The starting design was a 113-residue nanobody set against a largely helical target, a bacterial protein of the bAvd family of diversity-generating retroelement proteins. All structures and outcomes here were computed by a prediction model, not measured.

Target sequence: MHQFKELKVWNNTRLLVKEIYIHTESFPKEEVFGLTNQIRRSAISISSNIAEGCGRESSIEFARFLDLANGSAFELESQLILANDLNFLSDTDF

Starting nanobody: QVQLVESGGGLVQPGRSLRLSCAASGYIFSFAIYAWYRQAPGKQRELVASIIGNSLKRYADSVKGRFTISRDNGKNTVYLQMNSLKPEDTAVYYCNVRNSDYWGQGTQVTVSS

Predicted structure:
């Protein structure tokens, strides 16, 4: 059994990615290669960095990938604020 | 170790409001999904509302427009504002970090005249 599949934090990112795709489904189709893509990429990067960190031999390298995941989380938060500013998200969504 | 403590339940008349709180202690991932569930006697636990981080929210159709989920940035506390309460809202309300085994003990909400 692979280590990252047992991590609660990694499993939480699976649900995060799913929810992000659901919440961005209603975005204007013009944004498929714009803000929608950026938001979805940031969410996926959180998950990918955690999984990659688990493949490293040392705890120092693991921590570095967790730092990258945290950076992607700030990126995602910023992008969601922008989506709200552009009225891509409803009042009940944000 | 994560702990969740719900509060704010009570007995109220129909049409009134309650605000539930969920205080979380311990480390929780910044984009974790907090959820409120409810379980009425003899029924399955159902999702009421969820919030991703401080951002995206979802609601069950039965509470949309009446209930609001929110989170306090500085207190690691999630709220459920329940307006225009109906007898059908009577249940034990639970706070949970989704996709985890961290549950609170629940708080009873009873709506009756």
């Amino acid at each position: 059994m692979h280590q990252f599949k047992e991590l609660k934090v990694w499993n939480n990112t699976r649900l995060l990615v799913k929810e992000i795709y659901i919440h961005t489904e209603s975005f204007p189709k013009e944004e498929v290669f714009g803000l929608t893509n950026q938001i979805r990429r940031s969410a996926i990067s959180i998950s990918s960095n955690i999984a990659e960190g688990c493949g490293r031999e040392s705890s120092i390298e693991f921590a570095r990938f967790l730092d990258l995941a945290n950076g992607s989380a700030f990126e995602l938060e910023s992008q969601l604020i922008l989506a709200n500013d552009l009225n891509f998200l409803s009042d009940t969504d944000f | 170790q994560v702990q969740l403590v719900e509060s704010g339940g009570g007995l109220v008349q129909p049409g009134r409001s309650l605000r539930l709180s969920c205080a979380a202690s311990g480390y929780i991932f910044s984009f974790a999904i907090y959820a409120w569930y409810r379980q009425a006697p003899g029924k399955q636990r159902e999702l009421v509302a969820s919030i991703i981080g401080n951002s995206l929210k979802r609601y069950a159709d039965s509470v949309k427009g009446r209930f609001t989920i929110s989170r306090d940035n500085g207190k690691n506390t999630v709220y459920l504002q329940m307006n225009s309460l109906k007898p059908e809202d009577t249940a034990v309300y639970y706070c949970n970090v989704r996709n985890s085994d961290y549950w609170g003990q629940g708080t009873q909400v009873t709506v009756s005249s």

Numbering is sequential along each chain, not by an antibody scheme. In CDR1, F29 lay against target V9, T13 and I46, F31 against L16, A73, L76 and E77, and I33 against L15. In CDR2, L56 rested on target H23, L80 and L89, R58 formed a salt bridge with E19, and neighboring residues met the loop from T92 to F94. CDR3 reached target K8, N11, L15 and E19. Each design was built on the best one so far, called the reference.

The first design replaced S with V at position 55, R with S at 58, R with I at 98 and N with G at 99, which made the predicted binding worse. No reliable pose emerged. Both arginines had paired with target E19, so lost charge pairing may have contributed.

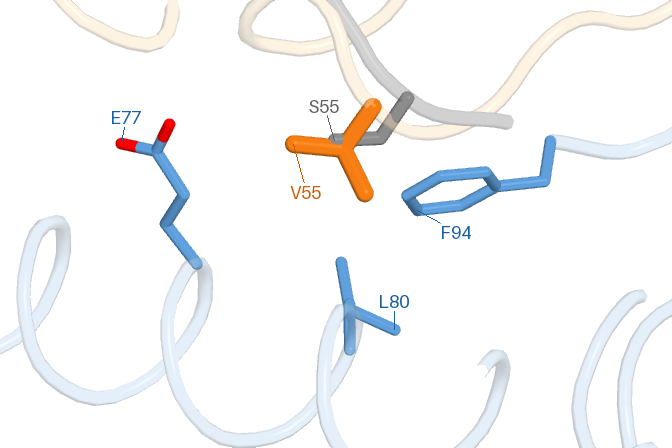
S to V at position 55 near target E77, L80 and F94, with the old side chain gray, the new one orange and target residues blue. Only one of the repeated predictions is pictured each time, with dashes for its possible hydrogen bonds; some don't hold up in repeat predictions, and the text doesn't count them.

With S to W at position 30, I to M at 33, S to R at 55 and R to Q at 58, the binder was predicted to fall far short of the reference. It could not be placed with confidence. Glutamine lacks the charge that had paired with target E19, but any of these replacements could have been responsible.

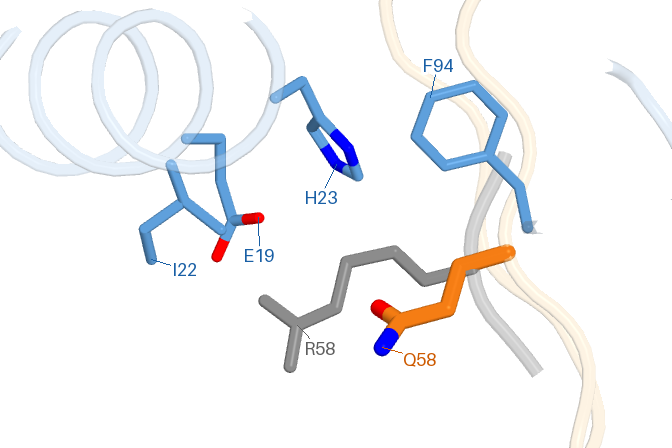
R to Q at position 58, with target E19, I22, H23 and F94.

One would have expected the next design, K to H at position 57 and N to Y at 99, to bind about as tightly as the reference. H57 lost the backbone hydrogen bond to target D93, and Y99 traded a hydrogen bond to N11 for packing on L15. Binder L47 and R58 gained contact with target F94, perhaps offsetting the losses.

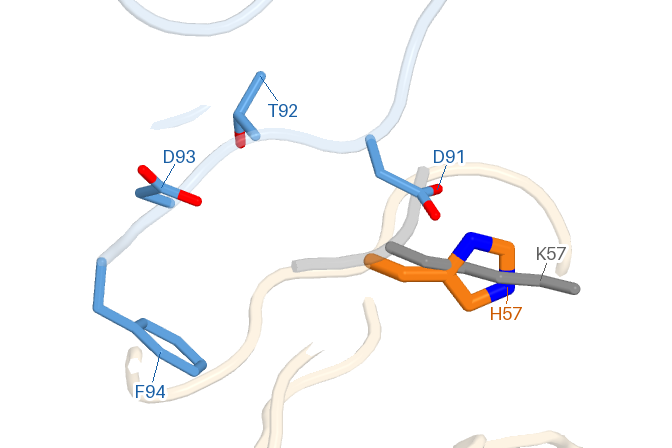
K to H at position 57, beside target D91, T92, D93 and F94.

Combining S to G at position 55, R to N at 58, Y to N at 59 and Y to G at 102 sharply lowered predicted affinity. The old side chains had met target F94, E19, T92 and K8, respectively. All the new ones were smaller, and the pose became uncertain.

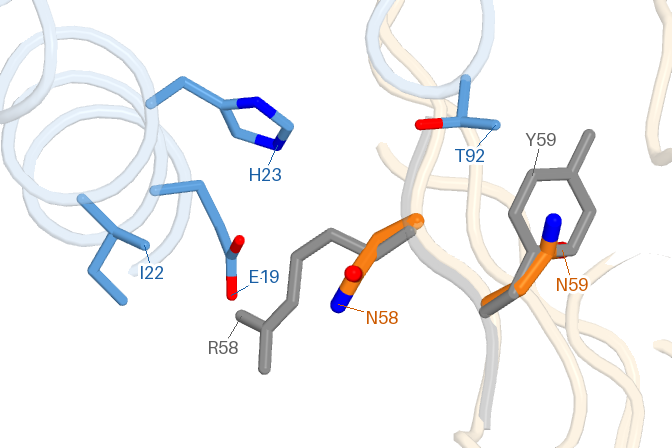
R to N at position 58 and Y to N at 59, laid onto the earlier pose, with target E19, I22, H23 and T92.

Replacing G with F at position 53 made the modelled binding far better, and this design became the reference. Glycine had made no steady contact, whereas the ring packed on target L76, E77 and L80, plausibly covering a mostly hydrophobic patch of helix. Binder F31 now reached target V9, T13 and I46, while F29 lost T13 and Y59 its packing on T92.

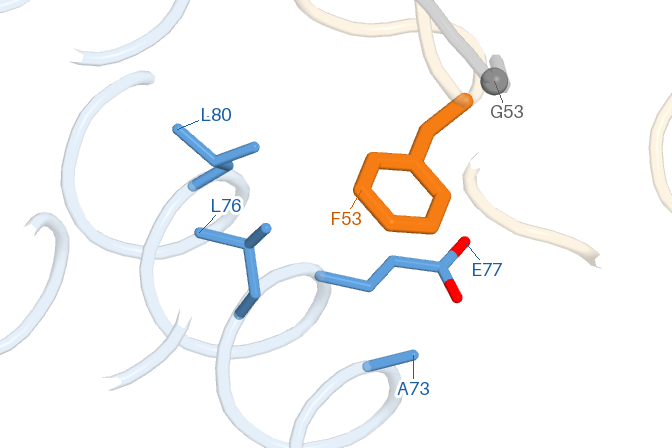
G to F at position 53, with target A73, L76, E77 and L80.

With R to L at position 58, the binder was expected to underperform the reference badly. In the reference, R58 paired with target E19, hydrogen-bonded to T92 and the D93 backbone, and packed on I22, H23 and F94. Leucine, which has no polar group, only grazed E19 and H23.

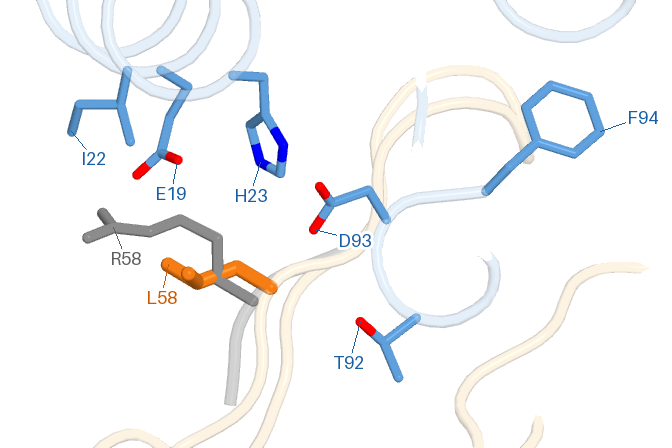
R to L at position 58, with target E19, I22, H23 and T92 to F94.

The design with R to V at position 58 was also expected to bind far more weakly. Valine packed on target H23, D93 and F94 but supplied neither the salt bridge nor the hydrogen bonds. Hydrophobic contact alone seemed insufficient here.

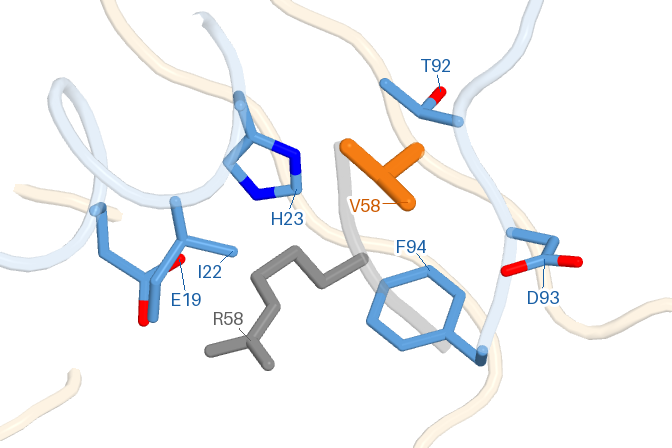
R to V at position 58, with target E19, I22, H23 and T92 to F94.

Changing S to D at position 30 preserved predicted affinity, and the reference stood. Serine had only brushed target N70 and A73, and aspartate only brushed F74, so little was gained or lost.

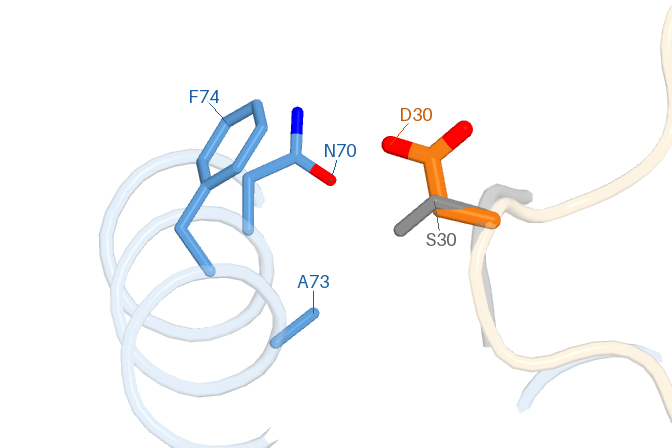
S to D at position 30, near target N70, A73 and F74.

Replacing S with R at position 30 and A with H at 32 improved the computed binding, giving a new reference. The long, positive R30 packed on target F74 and formed a salt bridge with E77. H32 packed against and hydrogen-bonded to target N12, which alanine had scarcely reached, while binder R98 lost its backbone bond to that residue. Either replacement, or both, may have supplied the gain.

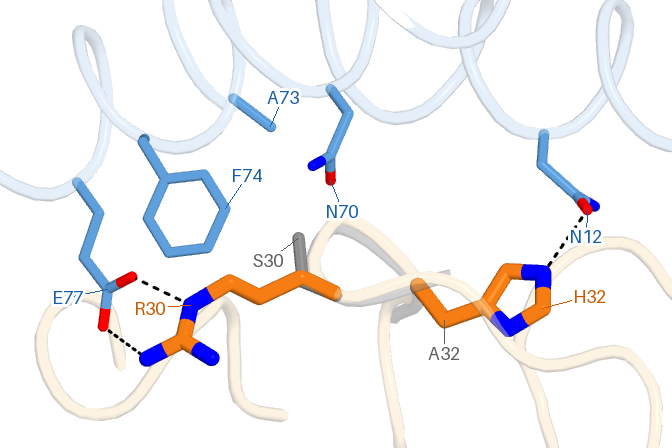
S to R at position 30 and A to H at 32, with target N12, N70, A73, F74 and E77.

Carrying F to Y at position 29, L to F at 56, Y to D at 59 and R to S at 98, the next design was predicted to trail the reference by a wide margin. These replacements altered residues contacting target V9, L80, D91 and L15, respectively. Without a dependable pose, their effects could not be separated.

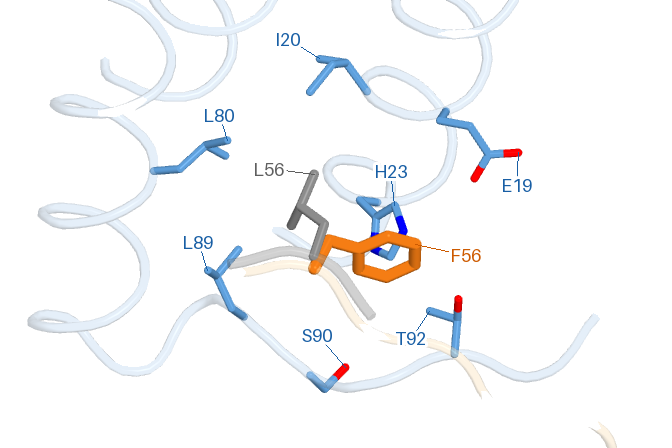
L to F at position 56, laid onto the earlier pose, with target residues including H23, L80 and L89.

One would have expected far weaker binding from the design with Y to S at position 27, F to L at 29, S to V at 55 and R to P at 58. The pose shifted, and none of the new residues held a steady contact. The aromatic packing on target V9 vanished, as did the hydrogen bond from binder H32 to target N12. Proline may also have strained the CDR2 backbone.

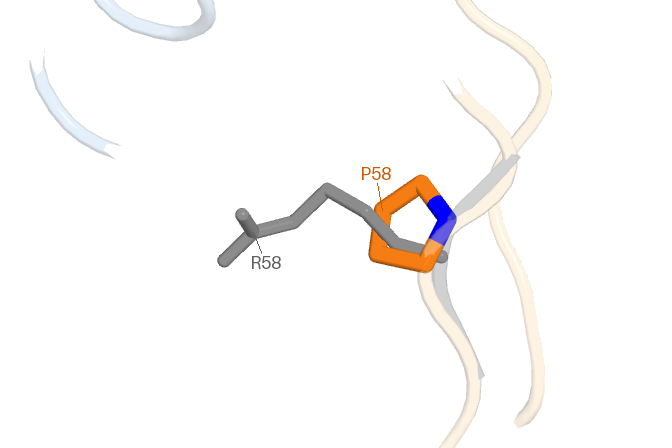
R to P at position 58, with the old binder laid onto the new pose and no target residue close enough to draw.

The design with L to I at position 56 was predicted to be strongly affinity-lowering. Leucine had spanned target H23, L80 and L89, while isoleucine met L80 and I81, and binder R58 lost its packing on target T92. Isoleucine branches nearer the backbone, which may have fitted poorly with the loop as it then stood.

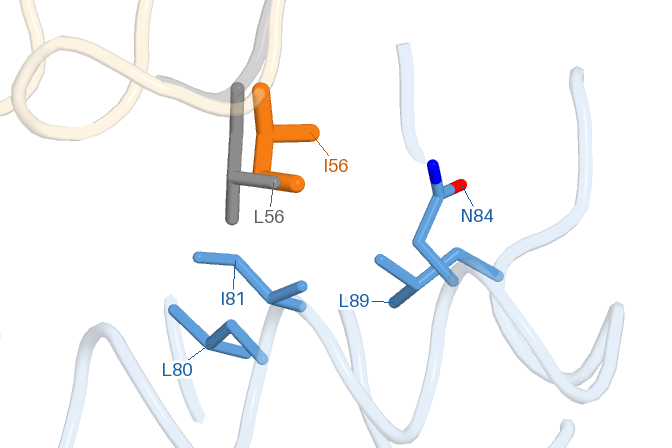
L to I at position 56, with the old binder laid onto the new pose, near target L80, I81, N84 and L89.

Replacing S with V at position 55, this time alone, worsened the predicted binding. Both residues packed on target L80, and the contacts did not explain the decline.

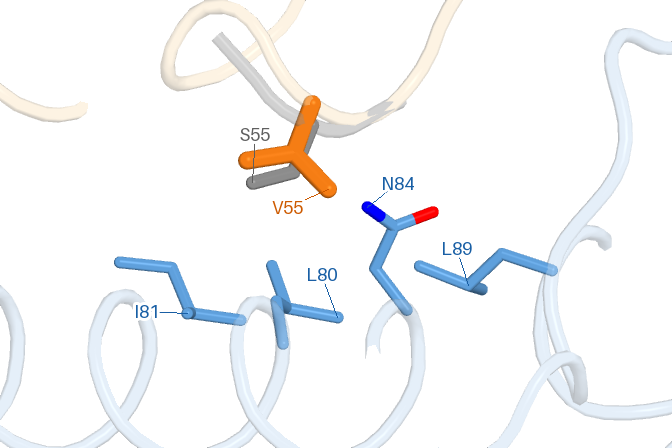
S to V at position 55, with target L80, I81, N84 and L89.

With L to E at position 56, the binder was expected to fare far worse than the reference, and no trustworthy pose was found. A carboxylate would be costly to bury against target L80 and L89, which suggested that this site needed a hydrophobic residue.

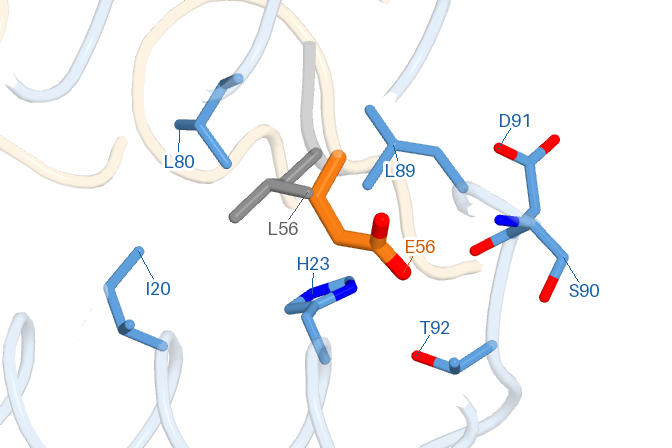
L to E at position 56, laid onto the earlier pose, with target residues including H23, L80 and L89.

The design with N to G at position 99 was expected to bind about as tightly as the reference. Asparagine had hydrogen bonds with target N11 and N12 and packed on L15, whereas glycine made only glancing contact. Those interactions apparently added little.

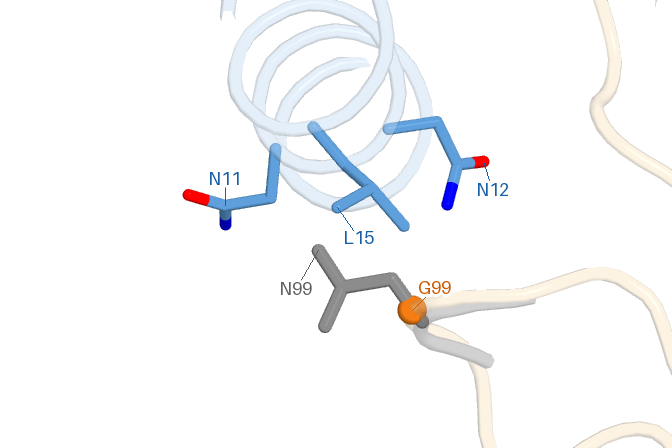
N to G at position 99, with target N11, N12 and L15.

Together, I to V at position 33, S to Q at 55, R to L at 98 and S to Y at 100 lowered predicted affinity. Q55 extended to target I81 and L89, L98 kept L15, and Y100 reached K8. However, V33 exchanged target L15 and E19 for L16, and binder H32 lost its hydrogen bond to target N12. The losses in CDR1 may have outweighed the additions.

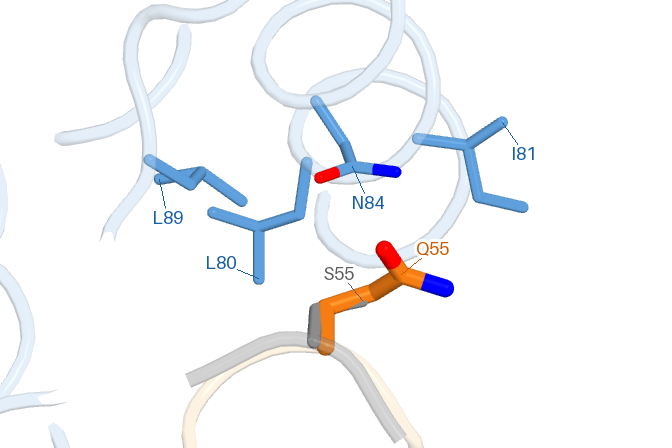
S to Q at position 55, with target L80, I81, N84 and L89.

Replacing N with T at position 54, S with V at 55, L with I at 56 and R with S at 58 made the modelled binding better, and this design became the reference. T54 hydrogen-bonded to target E77, where asparagine had held no steady contact. V55 spread across target L80, I81 and N84, and I56 kept H23, L80 and L89. S58 gave up the E19 salt bridge but retained a hydrogen bond to target T92 and packing on F94. V55 and I56 had each been unfavorable alone, so the loop's residues probably fitted as a set.

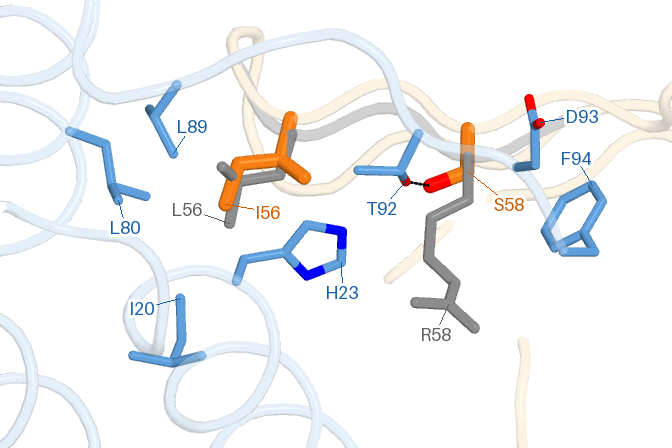
R to S at position 58 and L to I at 56, with target residues including H23, L80, L89, T92 and F94.

That design was the best overall, with a confident predicted interface and far better computed binding than the start. It carried forward R30, H32, F53, T54, V55, I56 and S58.

Final nanobody: QVQLVESGGGLVQPGRSLRLSCAASGYIFRFHIYAWYRQAPGKQRELVASIIFTVIKSYADSVKGRFTISRDNGKNTVYLQMNSLKPEDTAVYYCNVRNSDYWGQGTQVTVSS

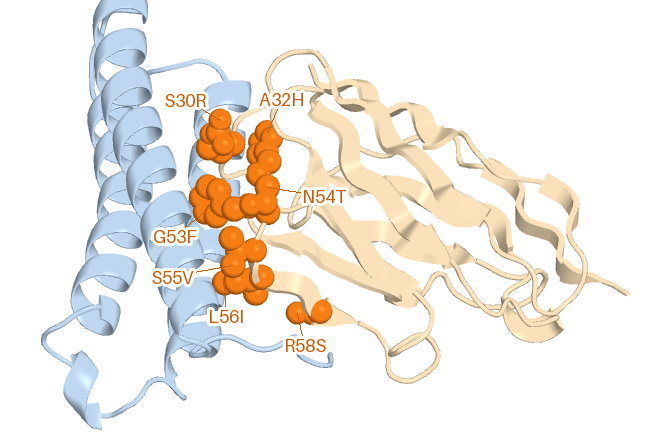
The final complex, with the target pale blue, the binder pale orange and side chains that differ from the start as orange spheres.

For this target, the predictions favored above all an aromatic ring at binder position 53, against target L76, E77 and L80. They favored a long positive side chain at 30, reaching target E77, together with a hydrogen-bonding one at 32, facing N12. The best design also kept aromatics at 27, 29 and 31 around target V9, and isoleucine at 33 on L15, although none was tested alone.

In CDR2, the predictions favored an aliphatic residue at 56 against target H23, L80 and L89, and a side chain at 58 able to hydrogen-bond to T92. Arginine served there, as did serine when accompanied by T54, V55 and I56. Position 99 was tolerant. The things to avoid were an acidic residue at 56, a purely hydrophobic one at 58, and V55 or I56 introduced without the rest of the remodelled loop.